The binder covers a mostly helical face of the twitching motility protein PilT from Halobacteria, where a small hydrophobic patch lies beside a loop, with acidic side chains on one flank and arginines on another. The binder is a 63-residue miniprotein that lays two helices across this surface. All the structures here are modeled, so every effect on binding is a prediction, not a measurement.

The target sequence, which may be one domain of the protein, is MRVVFDANGLMTPSQHNVDVFDEAERLIGGYDAVVPDAVVRELKALADKGDKDAAVGLRFAEERCEVVDTEPTHGDDAVVETAEATEGDSAVVTNDAKLKDRLLERNVPVLYLRQKNRLEAEYP

The starting binder is MSEYEKIYKELKEIIDIVFDFKADVRKEYRKNEDEEIYKIAQNALEIYQALLFIEFEVKKKIQ

The binder's second helix runs over the target's P13, V56 and F60 and along its loop from N17 to D19. The first helix faces the target's charged D22, E23, E25, E63 and R64. Edits always name binder residues, and each design is compared with the baseline, the best design up to that point.

Would R26L/Y48M/F53K/E55M be a stronger or a weaker candidate for binding the target? Far weaker, the prediction says. In the baseline, the binder's R26 and E55 form salt bridges with the target's E23 and R59, while its Y48 lies against the target's F60 and its F53 against the target's K52 and A55. The edits remove both charges and both rings. The new design cannot be placed reliably, and the blame cannot be divided among them.

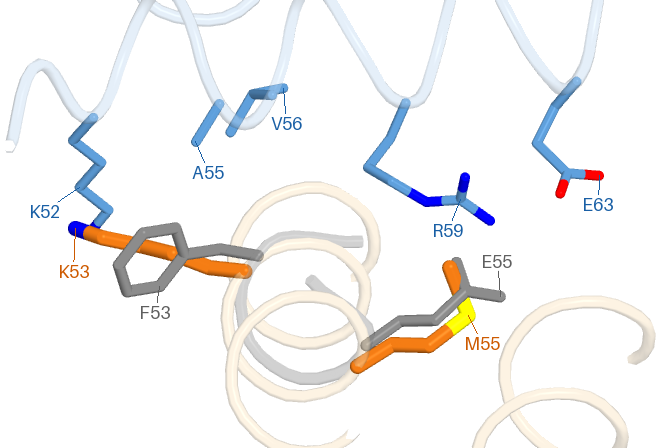
F53K and E55M, overlaid on the earlier pose near the target's K52, A55, V56, R59 and E63, with old side chains gray, new ones orange and target residues blue. Only one of the repeated predictions is pictured each time, with dashes for its possible hydrogen bonds; the text counts only contacts that most of the models share.

Would F56K hurt the binder's grip on the target? Yes, it is predicted to weaken binding greatly. The binder's F56 rests on the target's A47 and A55, and with lysine there the binding position becomes uncertain. Alanines offer a charge no partner, so this spot probably needs a broad, uncharged side chain.

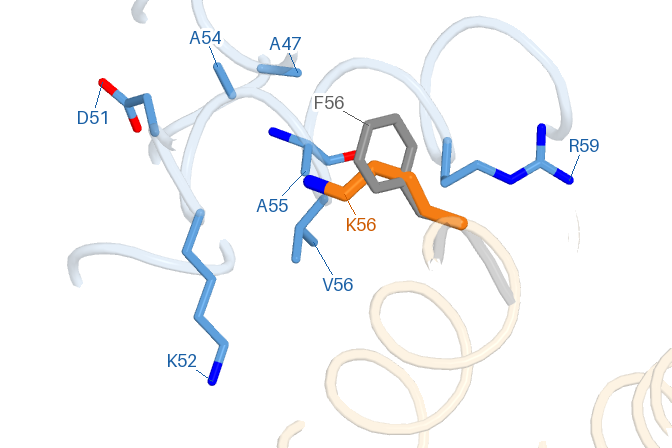
F56K, overlaid on the earlier pose near the target's A47, A55 and R59.

True or false: with F19L/R26A/L45F/E55R, the binder no longer binds as well as the baseline. True, it is expected to bind less well. The binder's F19 lies along the target's R64, and its L45 fits against the target's N17, V18 and D19. Both change size, both salt bridges from binder positions 26 and 55 are given up, and the new arginine would face the target's R59. Any of these could matter, and no dependable pose emerges to settle it.

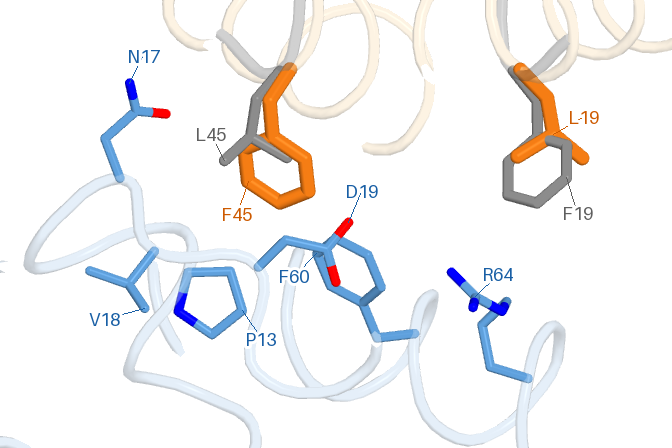
L45F and F19L, overlaid on the earlier pose near the target's N17, V18, D19 and R64.

Does R26Q/F56Y represent an improvement in binding? Yes, a predicted improvement. The binder's Q26 gives up the salt bridge to the target's E23, but stays against its D22 and hydrogen-bonds to its D19. The binder's Y56 keeps the ring on the target's A47 and A55 and also reaches its L58 and R59. That wider footprint is a plausible source of the gain, though neither edit is tested alone. Both enter the baseline.

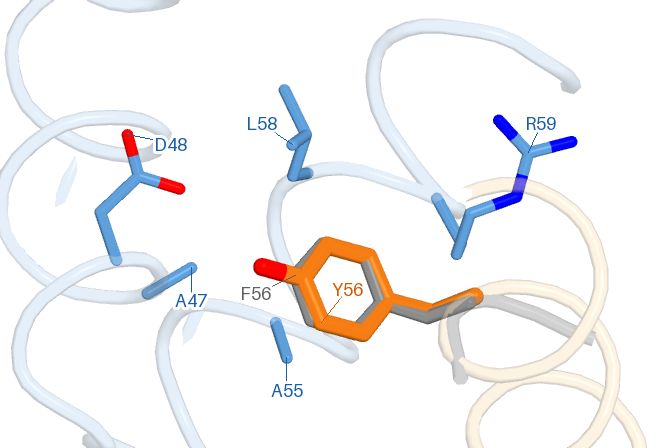
F56Y beside the target's A47, A55, L58 and R59.

Does Q42M/L45M outperform the baseline at binding? No, it is computed to underperform by a wide margin. The binder's Q42 hydrogen-bonds to the backbone of the target's N17, which a methionine side chain cannot do, although the binder's own backbone bond to N17 survives. The binder's M45 touches the target's P13 but leaves its V18, and the salt bridge from the binder's K12 to the target's E63 disappears. The fit around the loop may be what suffers.

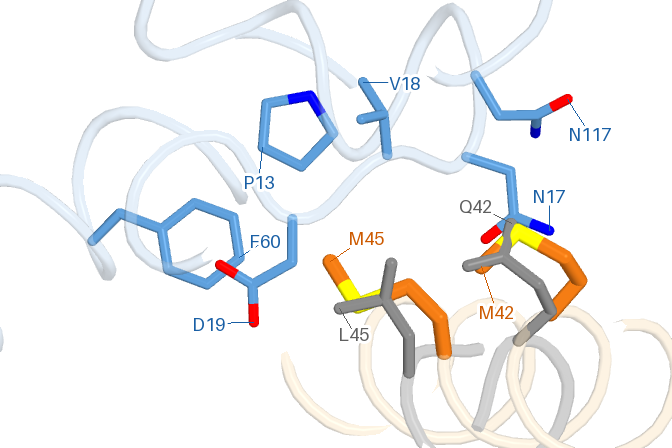
L45M and Q42M beside the target's P13, N17, V18, D19 and N117.

Consider L45Q. Does it raise, lower or preserve binding? It lowers predicted binding sharply. The leucine's contact with the target's N17, V18 and D19 gives way to an unresolved pose. Although this loop is largely polar, it seems to suit a compact, branched hydrocarbon, an inference that also fits the designs carrying phenylalanine or methionine here.

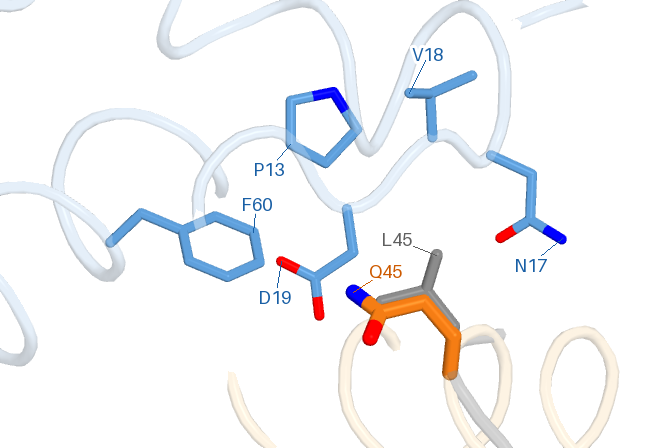
L45Q, overlaid on the earlier pose near the target's N17, V18 and D19.

Is Y8F/R30K/L52K/F53Y a stronger or a weaker candidate? Much weaker, it seems from the modeling. In the baseline, the binder's Y8 only grazes the target's R59, its R30 pairs with the target's D22 and E25, and its F53 covers the target's K52, A55 and V56. The binder's L52 sits on the target's R59 and F60, where lysine would put a positive charge beside an arginine. That is one suspect, but the complex is too uncertain to single it out.

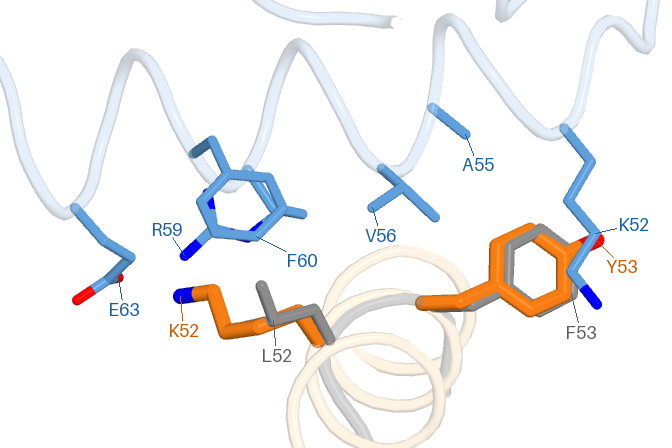
F53Y and L52K, overlaid on the earlier pose near the target's K52, V56, R59 and F60.

Would F53M hurt the binder's grip? Yes, binding is expected to weaken. The phenylalanine spans the target's K52, A55 and V56, whereas methionine touches only V56, and the binder's K12 again loses its salt bridge. A few new contacts elsewhere do not compensate. A flat ring probably covers this stretch of helix better than a narrow, flexible chain.

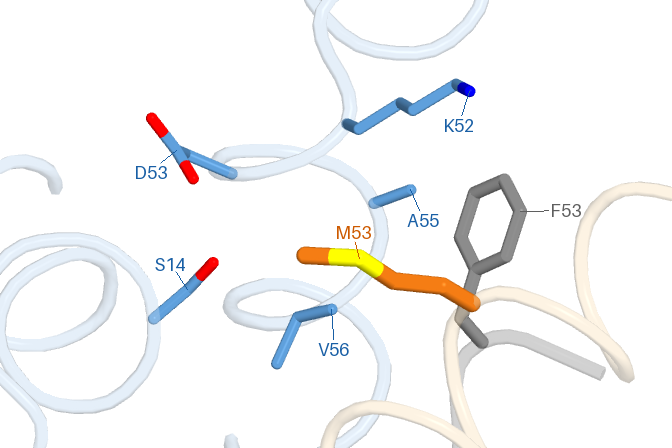
F53M beside the target's K52, A55 and V56.

True or false: F19Y/Y29H/F53Y/E55Y binds less well than the baseline. True, and the predicted loss is large. Hydroxyls are added to the binder's rings at 19 and 53, its Y29 is replaced where it brushes the target's R118, and its E55 surrenders the salt bridge to the target's R59. That last edit is shared in kind with the other designs that replace E55, but with no trustworthy pose the cause stays open.

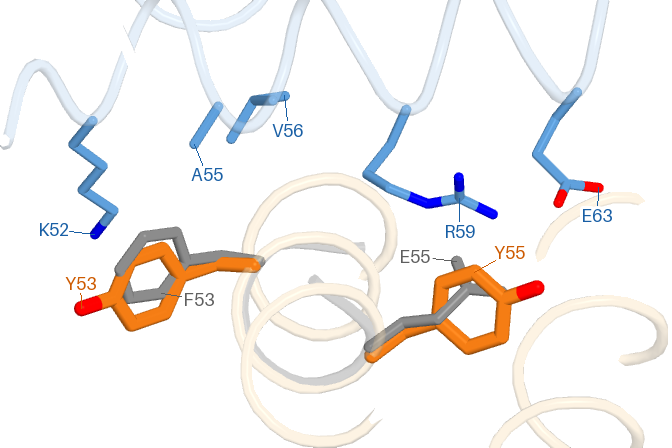
F53Y and E55Y, overlaid on the earlier pose near the target's K52, A55, R59 and E63.

Does Y8K/F19L/Y48W/K59R improve binding? No, it is a major regression in the prediction. The binder's K8 and R59 would both put positive charge near the target's R59. Its L19 offers the target's R64 less surface, and its W48 brings a bulkier ring to the target's F60. Repulsion or crowding could be responsible, but the modeling finds no firm placement.

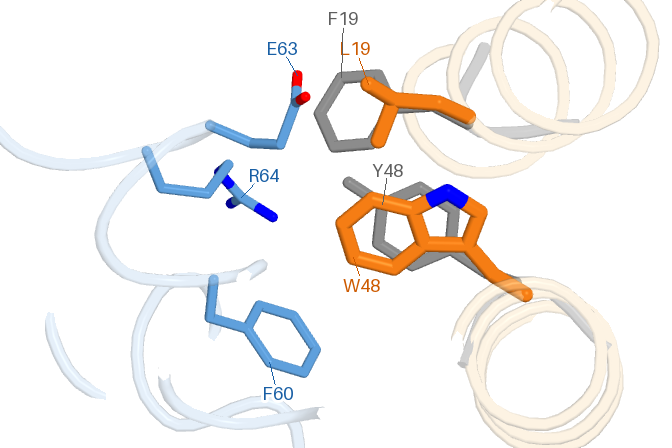
Y48W and F19L near the target's F60, E63 and R64.

Does V18I/R30K outperform the baseline? No, it is predicted to fall far short. Binder position 18 makes no lasting contact with either side chain. The binder's R30 engages the target's E25 and both the side chain and backbone of its D22, while lysine keeps only the E25 salt bridge. The binder also loses its K12 and F19 contacts with the target's E63 and R64. Arginine's broad charged tip likely spans the acids better, though an indirect effect of V18I remains possible.

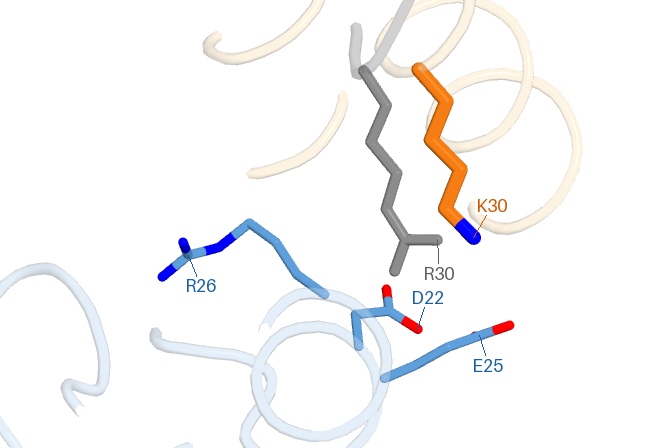
R30K beside the target's D22, E25 and R26.

Consider Q49K/F53K. Does it raise, lower or preserve binding? It lowers the modeled binding a great deal. The binder's K49 keeps the glutamine's hydrogen bonds to the target's P13, S14 and N17, but no longer nestles against its P13, V56 and F60. The binder's K53 gains a salt bridge to the target's D53 and a hydrogen bond to its S14, while leaving its A55. Polar contacts apparently cannot repay the lost hydrophobic cover.

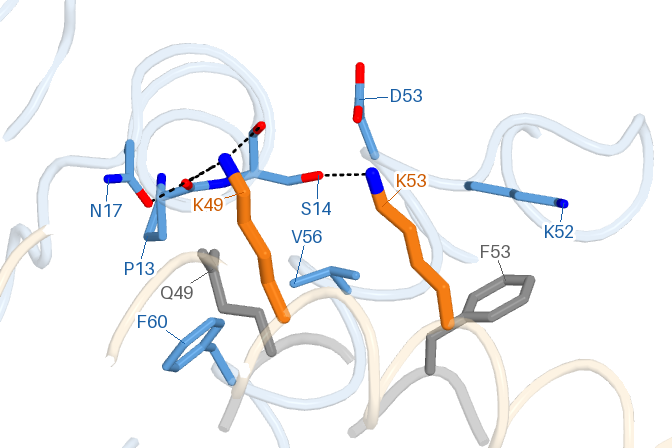
Q49K and F53K beside the target's P13, S14, N17, D53, V56 and F60.

Would Q49I make a stronger or a weaker candidate? A stronger one, by prediction. Isoleucine forfeits the glutamine's hydrogen bonds to the target's N17 and to the backbone of its P13 and S14, and instead fits against its P13, S14 and F60. Elsewhere the binder's Y38 gains a hydrogen bond to the target's R118, while its K12 loses the salt bridge. This edit stands alone, suggesting that the patch values nonpolar contact above those hydrogen bonds. Q49I joins the baseline.

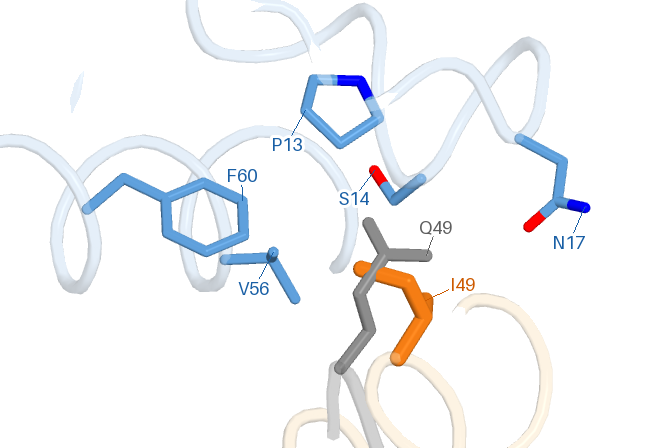
Q49I beside the target's P13, S14, N17, V56 and F60.

Would F19R/Y38W hurt the grip? No, predicted binding holds about steady. The binder's R19 leaves the target's R64 and only skims its E63. The binder's W38 still leans on the target's R118, without the hydrogen bond, and its Y48 picks up a bond to the target's E63. These edge positions may be tolerant, or the effects may cancel. The baseline stays.

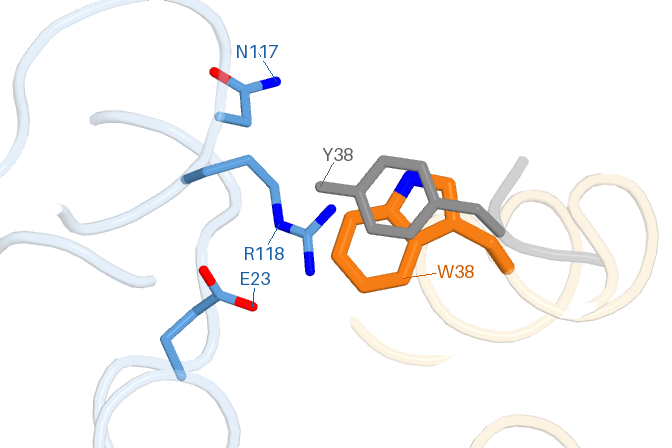
Y38W beside the target's E23, N117 and R118.

True or false: with K31E/Q42K, the binder no longer binds as well. False; it is expected to bind about equally well. Binder position 31 has no regular partner on the target with either charge. The binder's K42 preserves the glutamine's hydrogen bonds with the target's N17 and adds one to the backbone of its N117. Unlike methionine, lysine can donate a hydrogen bond, which may be why it is tolerated. Neither edit is kept.

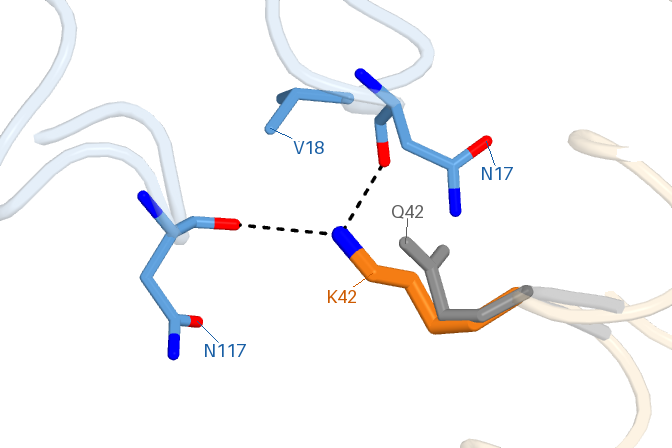
Q42K beside the target's N17, V18 and N117.

Does Q26R/Y48E/F53Y/K59N represent an improvement? Yes, computed binding improves. The binder's restored R26 forms a salt bridge with the target's D22, and its E48 trades contact with the target's F60 for a salt bridge to R64. The binder's Y53 covers the target's K52, A55 and V56, so tyrosine is acceptable here despite the earlier designs that carried it. Its N59 removes a positive charge near the target's R59, and its K12 regains the target's E63. Better charge matching is a reasonable reading, though no single edit can claim the gain. All four are carried forward.

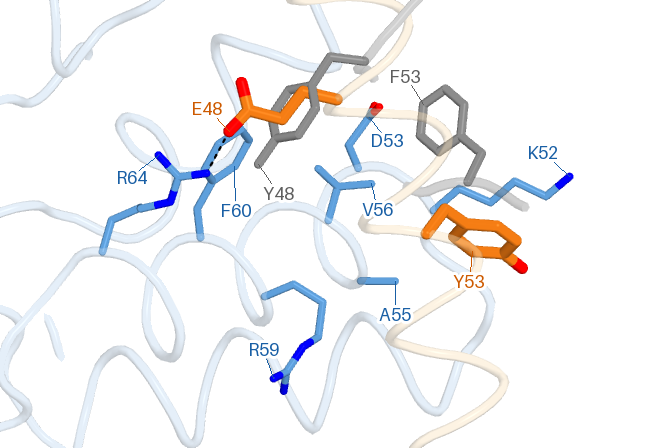
F53Y and Y48E beside the target's K52, A55, V56, F60 and R64.

Does I15Q outperform the baseline? No, its predicted binding is far poorer. The binder's I15 makes only glancing contact with the target's R64, and glutamine makes no stable contact. The binder's I49 and Y53 also slip off the target's V56 and A55, respectively. These small shifts hardly explain so large a drop; perhaps the isoleucine helps hold the binder's helices in register.

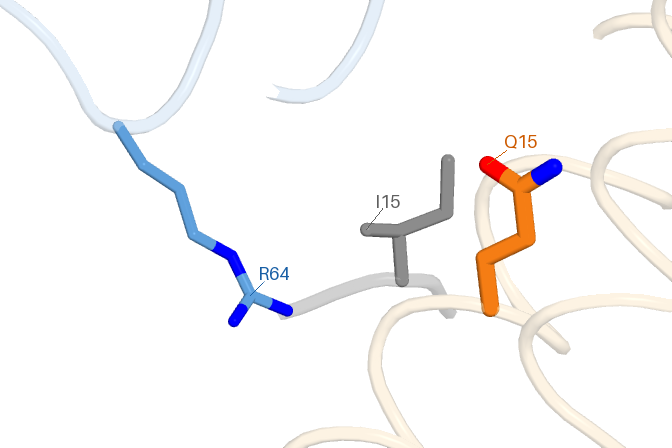
I15Q beside the target's R64.

The best design overall carries Y48E/Q49I/F53Y/F56Y/K59N, with position 26 back at arginine. It is predicted to bind far better than the start, and its interface is modeled with confidence.

Its sequence is MSEYEKIYKELKEIIDIVFDFKADVRKEYRKNEDEEIYKIAQNALEIEIALLYIEYEVNKKIQ

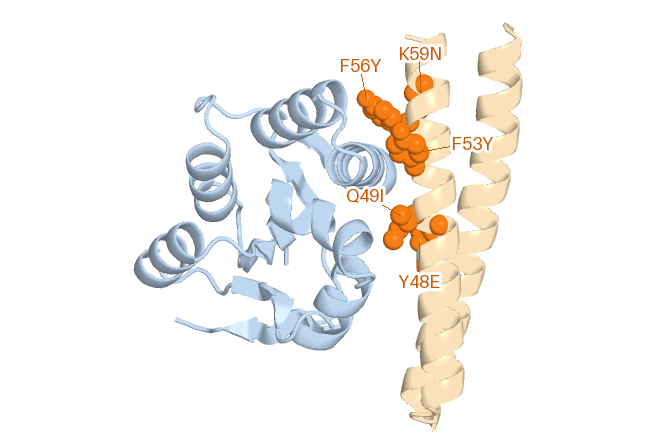
The whole final complex, with the target pale blue, the binder pale orange and the side chains that differ from the start as orange spheres.

So what does this target want? The predictions favor a largely hydrophobic stripe along the binder's second helix: leucine at 45 against the target's N17 to D19 loop, isoleucine at 49 on its P13 and F60, and leucine at 52 on its V56, R59 and F60. They favor aromatic rings at binder positions 53 and 56, both tyrosine in the best design, over the target's helix from A47 to R59.

Around that stripe, they favor a hydrogen-bond donor at binder position 42 for the backbone of the target's N17, and complementary charges. The binder's R26 and R30 meet the target's acidic D22 and E25 patch, its K12 meets the target's E63, and its E48 and E55 meet the target's R64 and R59, although these preferences rest on grouped edits or on contacts alone. The predictions argue against putting lysine in the stripe, making position 45 polar, giving up the rings at 53 or 56, or replacing the binder's I15 with a polar residue, however little of the target it seems to touch.